Antibody variants against a bacterial catechol 2,3-dioxygenase

Target sequence: MSANVRYIVANVDDAIAFYSRTLGFNVDMHPAPGFAALSKGDLKLYLNQPGAGGAGQTMPDGAVPSPGGWNRIQLQVDDLERMVAKLKRENASFRNDIVQGQGGKQILLQDPSGNLIELFEPAR

Starting antibody Fv: VH: EVQLVQSGAEVKKPGASVKVSCKASGYNILNWAIHWVRQAPGQGLEWIGGISPFFGTAIYRRKFQGRVTMTADTSTSTVYMELSSLRSEDTAVYYCARDNIWYLLYWGQGTLVTVSS VL: DVQVTQSPSSLSASVGDRVTITCRSSQSLRLGNNIYSLSWYLHKPGKAPQLLIYEASNRASGVPDRFSGSGSGTDFTLTISSLQPEDFATYYCMQTLKNLFTFGQGTKVEIK

In silico complex, binder last:
């Protein structure tokens, strides 16, 4: 059994630029403007615009899939402060500041649509 | 390696149709779109449209809307462009090219279509 | 619709010359993270177009380093630092914004 993550994004091309160039994802498929399949290591990330394919369709109650929410993918990093400093120089958007806990350090990075990516440095 | 191999040259009369094929190898055609570009004598490159074999859908430049149809046969890894109601100004070399995220890296060898009475 | 204009339409140059071709878009070609959806192609009669530069400034594999691209937003430049005999060809810029592809009208580089 395998698992994949799907993010709804406002614009797939903008999201590709962010995930592939800022976060180092590979683009595995881009068959149409409203959909792309990306990967980083074992993580598969599917990007859909609202209205694109089955995943972008309106719900029976009329709700439209949209970006946002608090669920997120977690990317493990070796040196969080260094990564955050680099991303700030590249004008990346963050939801908070670095948070220290017993398990390690984390921060919430935002993609161009406001979806969250957690950057996490585990404790030693 | 990725290769795109097109069908041979065609000579057509005005009012006829032409169907050019583009056989892809070296990748899964479901993963990437194929675009068609032409160059008429003395003219620059002109984008005609593109097809997504995965969705079976195509987008055409407005100038060609109503005269062009793009299709894919995924079992043979081949895409087709059919241009109808041909005119002398449709005389051109027609290329297929694979979309590679904001640019066209892999190109077919070109197919000369000549429209003459 | 995005329009793309090249300048000049043609030029004459000698081997060894520095050649500069410009490409201007009617809309910004900026994507997220300052990536630009602008590419440059070389085209010779009887051959398929060849990608030279992608994303405004990245050389495609196997392209000599005398070719370089620069620019941002709406204004882009292809530079050939020292023209070689094989570089006499027609050059095109191309944009792909909103899944529409638009070529510039081309710049023919001829031997002087």
């Amino acid at each position: 059994m395998s698992a994949n993550v799907r993010y709804i994004v406002a614009n797939v091309d903008d999201a590709i630029a962010f995930y592939s160039r800022t976060l180092g994802f590979n683009v595995d498929m881009h068959p149409a403007p409203g959909f792309a399949a990306l990967s980083k290591g074992d993580l598969k990330l599917y990007l859909n615009q609202p209205g694109a394919g089955g995943a972008g369709q309106t719900m029976p109650d009329g709700a439209v899939p949209s970006p946002g929410g608090w669920n997120r993918i977690q990317l493990q990093v070796d040196d969080l402060e260094r990564m955050v400093a680099k991303l700030k120089r590249e004008n990346a958007s963050f939801r908070n500041d670095i948070v220290q806990g017993q398990g390690g350090k984390q921060i919430l990075l935002q993609d161009p649509s406001g979806n969250l990516i957690e950057l996490f440095e585990p404790a030693r | 390696e990725v290769q795109l191999v097109q069908s041979g040259a065609e000579v057509k009369k005005p009012g006829a149709s032409v169907k050019v094929s583009c056989k892809a190898s070296g990748y899964n055609i479901l993963n990437w779109a194929i675009h068609w570009v032409r160059q008429a004598p003395g003219q620059g490159l002109e984008w005609i449209g593109g097809i997504s074999p995965f969705f079976g859908t195509a987008i055409y430049r407005r100038k060609f809307q109503g005269r062009v149809t793009m299709t894919a046969d995924t079992s043979t890894s081949t895409v087709y462009m059919e241009l109808s109601s041909l005119r002398s100004e449709d005389t051109a070399v027609y290329y297929c090219a694979r979309d590679n995220i904001w640019y066209l890296l892999y190109w077919g060898q070109g197919t000369l279509v000549t429209v003459s009475s | 619709d995005v329009q793309v204009t090249q300048s000049p339409s043609s030029l004459s140059a000698s081997v060894g010359d520095r050649v500069t071709i410009t490409c201007r878009s009617s809309q910004s070609l900026r994507l997220g993270n300052n990536i630009y959806s602008l590419s440059w192609y070389l085209h010779k009669p009887g051959k398929a177009p060849q990608l030279l530069i992608y994303e405004a400034s990245n050389r495609a594999s196997g392209v000599p380093d005398r070719f370089s691209g620069s620019g941002s937003g709406t204004d882009f430049t292809l530079t050939i630092s020292s023209l070689q005999p094989e570089d006499f060809a027609t050059y095109y810029c191309m944009q792909t914004l909103k899944n529409l592809f638009t070529f510039g009208q081309g710049t023919k580089v001829e031997i002087k």

The site combines a helical face, including target D13, A17 and R21, with a strand and loop running from V27 to F35. Antibody residues are marked heavy-chain or light-chain, and numbering is sequential along each chain. All structures and binding effects here are predicted by computation, and none is measured.

Q: How does light-chain L31I/E55Q compare with the start?

A: It ranks worse. Originally, light-chain L31 rests against target D13, and light-chain E55 forms a salt bridge with target R21. The variant cannot be modelled reliably, so its contacts are unknown. Losing the charge opposite arginine is a plausible cost, but the branching of isoleucine could also matter. Neither swap is kept.

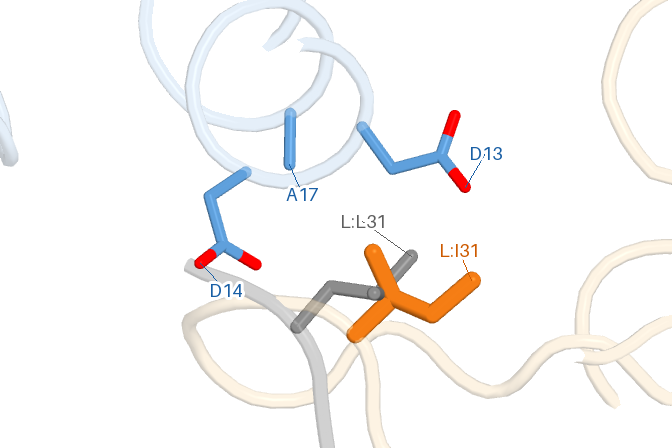
Light-chain L31I is shown near target D13, D14 and A17, with the old side chain gray, the new one orange and the target blue. These views use one predicted model apiece and draw its polar contacts as dashes; the text follows the consensus of the predictions, so the two can differ.

Q: What does heavy-chain L30I with light-chain L31T do to the start?

A: Computed binding goes down sharply, and the pair is dropped. Heavy-chain L30 only grazes target M29 and P31, whereas light-chain L31 lies against target D13. A shorter, polar threonine might fill that space poorly, but the variant has no dependable structure and the swaps are not tested separately.

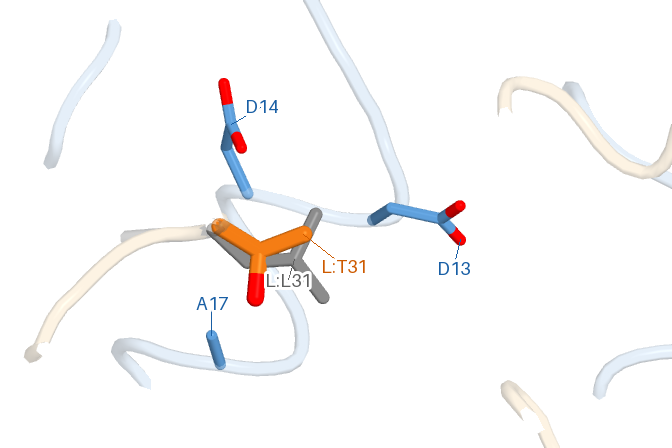
Light-chain L31T is shown beside target D13, D14 and A17.

Q: How does the start respond to heavy-chain N100D with light-chain N99S?

A: Its rank hardly moves. Heavy-chain position 100 makes no lasting target contact as either residue, and serine at light-chain 99 meets target P33 as asparagine does. The similar contacts probably explain the tie. The start remains the best design so far.

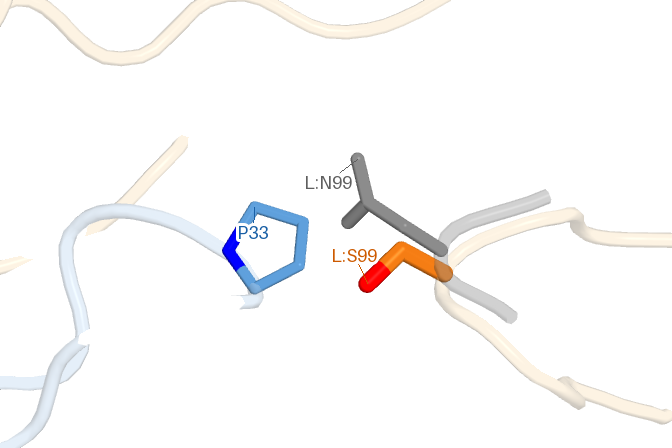
Light-chain N99S is shown with target P33.

Q: What follows from heavy-chain N31K with light-chain I35V?

A: The pair is computed to be favorable and is carried forward. Heavy-chain K31 keeps the contact with target M29 and the backbone-to-backbone hydrogen bond with target H30. Light-chain V35, one carbon smaller than isoleucine, still sits against target A17 and R21. These unchanged contacts do not explain the gain, and neither swap can be credited alone.

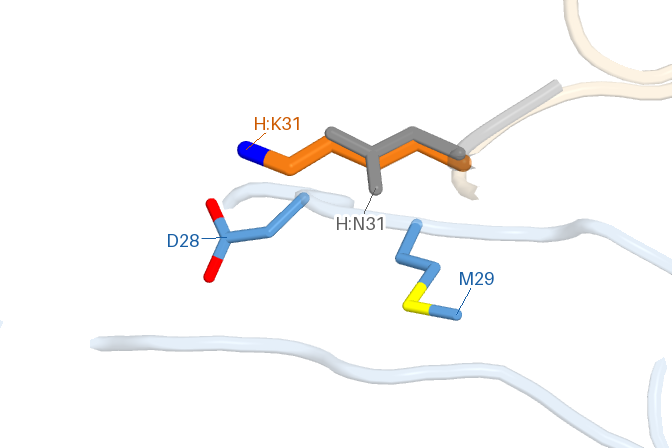
Heavy-chain N31K is shown near target D28 and M29.

Q: What happens when light-chain G32Y is added in CDR-L1?

A: Computed binding goes up, giving a new best design so far. Glycine only brushes target D14. Tyrosine makes a backbone hydrogen bond to it and lies against target F18 and P112, while neighboring light-chain N33 gains a hydrogen bond to target E90. The ring probably helps by covering nonpolar surface that glycine cannot reach.

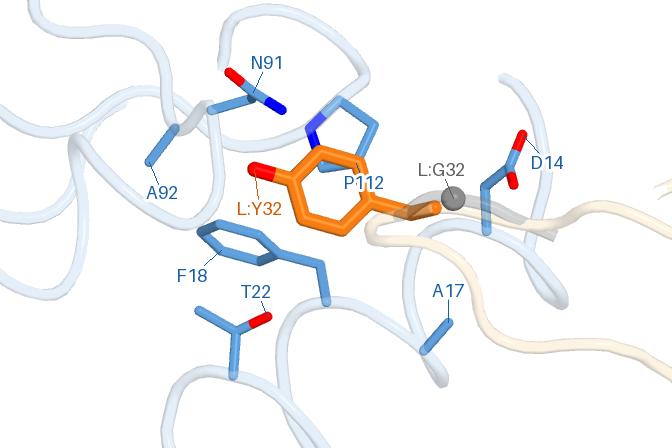
Light-chain G32Y is shown among target residues including D14, F18 and P112.

Q: How does this design fare with heavy-chain S52A and light-chain L31A?

A: It is far inferior by the score, so both swaps are discarded. Heavy-chain S52 hydrogen-bonds to the backbone of target P31; alanine has no hydroxyl and simply contacts target A32. Light-chain A31 gives up leucine's packing against target D13 and scarcely reaches D14. Light-chain N33 also loses its hydrogen bonds to target T22 and E90. Either truncation could be responsible, although every trial so far that replaces light-chain L31 ranks worse.

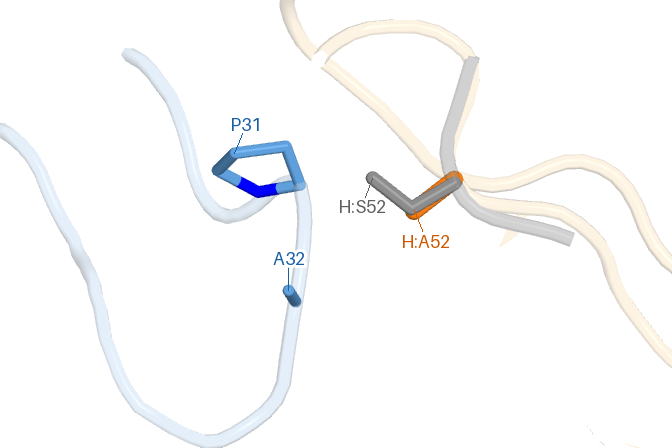
Heavy-chain S52A is shown beside target P31 and A32.

Q: Where does heavy-chain F54I/W102K rank?

A: It is roughly level with the best design so far and is not adopted. Heavy-chain I54 keeps target P31 but loses M29, which heavy-chain W32 now touches. Heavy-chain W102 hydrogen-bonds to target D13 and covers D13, I16 and A17, while lysine contacts only D13 and forms a salt bridge with it. The charge pairing may offset the lost packing.

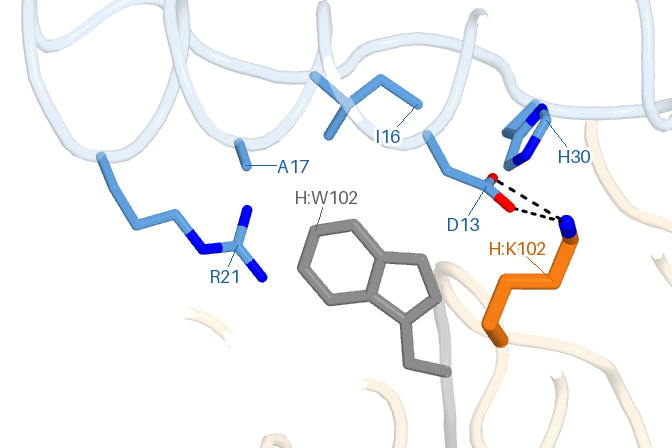
Heavy-chain W102K is shown with target D13, I16, A17, R21 and H30.

Q: What is the effect of heavy-chain K31F with light-chain N99Y?

A: Computed binding is about the same, and neither is retained. Heavy-chain F31 preserves the contact with target M29 and the hydrogen bond to target H30, which uses the backbone and so needs no particular side chain. Light-chain Y99 reaches target A32 as well as P33, but the extra contact brings no evident net benefit.

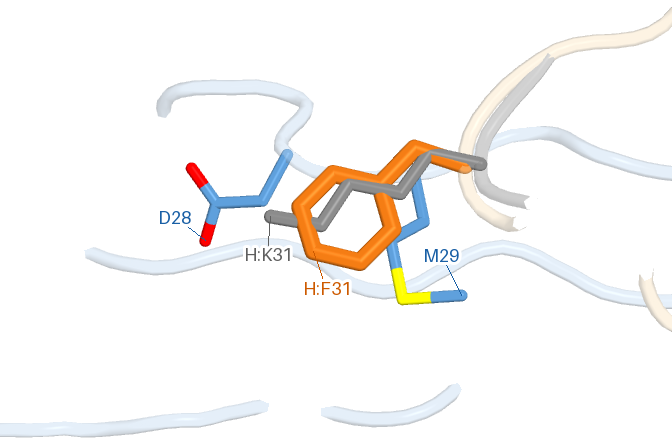
Heavy-chain K31F is shown near target D28 and M29.

Q: What does heavy-chain W102K do on its own?

A: The swap is computed to be roughly neutral, so tryptophan stays. A salt bridge to target D13 again replaces the hydrogen bond and the broad ring contact with the helix. This CDR-H3 position appears to accept quite different ways of engaging the aspartate.

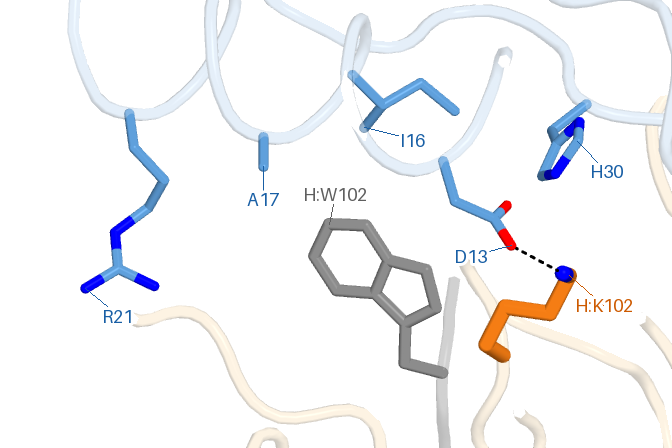
Heavy-chain W102K is shown among target D13, I16, A17, R21 and H30.

Q: How does the neighboring swap, heavy-chain I101L, compare?

A: It ranks about the same and is set aside. Isoleucine touches target I16 and V27, whereas leucine touches I16 and H30. The two equally sized hydrophobic side chains seem to trade one contact for a comparable one.

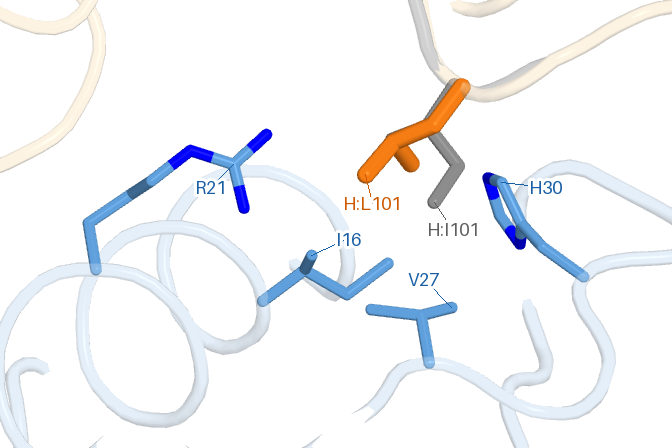
Heavy-chain I101L is shown with target I16, R21, V27 and H30.

Q: What comes of heavy-chain W102N?

A: Computed binding barely shifts, leaving the best design so far in place. Asparagine loses the ring's packing but still hydrogen-bonds to target D13. Tryptophan, lysine and asparagine can all donate a hydrogen bond to a carboxylate, which suggests that this ability matters more here than bulk.

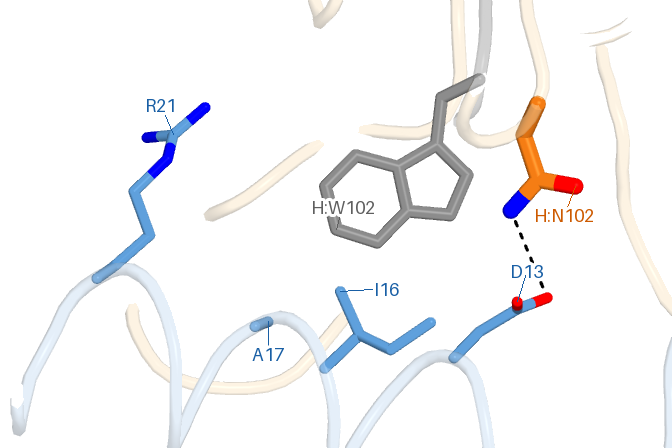
Heavy-chain W102N is shown near target D13, I16, A17 and R21.

Q: How does heavy-chain L30M affect the ranking?

A: The result is a near tie, and leucine is kept. Both side chains only skim target M29 and P31, so this CDR-H1 position probably has little to gain from a similar hydrophobic residue.

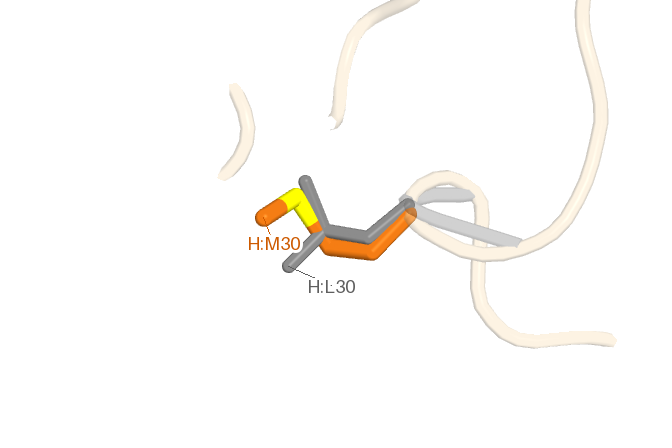
Heavy-chain L30M is shown, with no target residue close enough to be drawn.

Q: What happens with heavy-chain F55M in CDR-H2?

A: It is about equal by the score and is not taken forward. Phenylalanine contacts target A32 and F35, while methionine keeps only A32, so the ring appears dispensable. As in several other neutral trials, the hydrogen bond from light-chain N33 to target E90 disappears, suggesting that it contributes little.

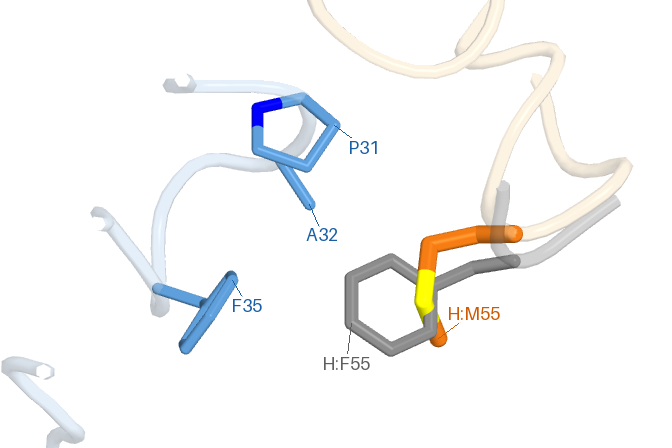
Heavy-chain F55M is shown beside target P31, A32 and F35.

Q: What is the effect of heavy-chain F55Y with light-chain Y32F?

A: The variant ranks better, and both swaps are kept. Heavy-chain Y55 holds target A32 but loses F35. Light-chain F32 retains the backbone hydrogen bond to target D14 and the contacts with F18 and P112, and adds A17, T22, N91 and A92. Light-chain N33 exchanges its hydrogen bonds to target T22 and E90 for one to N91, while resting against E90. Without its hydroxyl, the light-chain ring may settle more snugly, though the trial isolates neither swap.

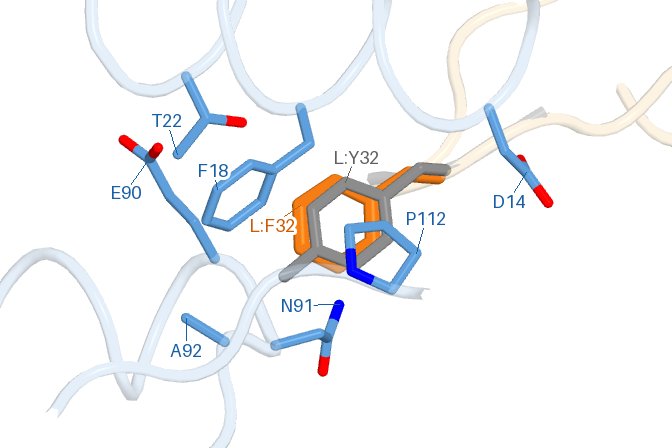
Light-chain Y32F is shown among target D14, F18, T22, E90, N91, A92 and P112.

The best design overall carries heavy-chain N31K/F55Y and light-chain G32F/I35V. It ranks far better than the start, and its interface is predicted with confidence.

Final sequence: VH: EVQLVQSGAEVKKPGASVKVSCKASGYNILKWAIHWVRQAPGQGLEWIGGISPFYGTAIYRRKFQGRVTMTADTSTSTVYMELSSLRSEDTAVYYCARDNIWYLLYWGQGTLVTVSS VL: DVQVTQSPSSLSASVGDRVTITCRSSQSLRLFNNVYSLSWYLHKPGKAPQLLIYEASNRASGVPDRFSGSGSGTDFTLTISSLQPEDFATYYCMQTLKNLFTFGQGTKVEIK

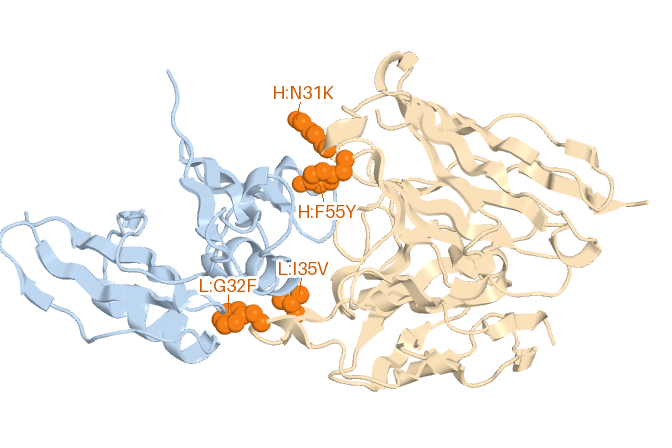
The final complex is shown with the target pale blue, the antibody pale orange and the side chains that differ from the start as orange spheres.

The predictions favor an aromatic ring at light-chain 32, against target F18 and P112, with phenylalanine in the top design. Along the same helical face, that design has light-chain L31 against target D13, a compact hydrophobic residue at light-chain 35, and acidic light-chain E55 opposite target R21. Heavy-chain 101 suits an aliphatic side chain near target I16, and heavy-chain 102 accepts varied hydrogen-bond donors to target D13. On the strand and loop, heavy-chain 31 bonds through its backbone and heavy-chain S52 through its hydroxyl, while heavy-chain 54 and 55 tolerate nonaromatic hydrophobic residues.

The predictions argue against replacing light-chain L31, neutralizing light-chain E55 or removing the hydroxyl of heavy-chain S52, although each of these cautions rests on paired swaps.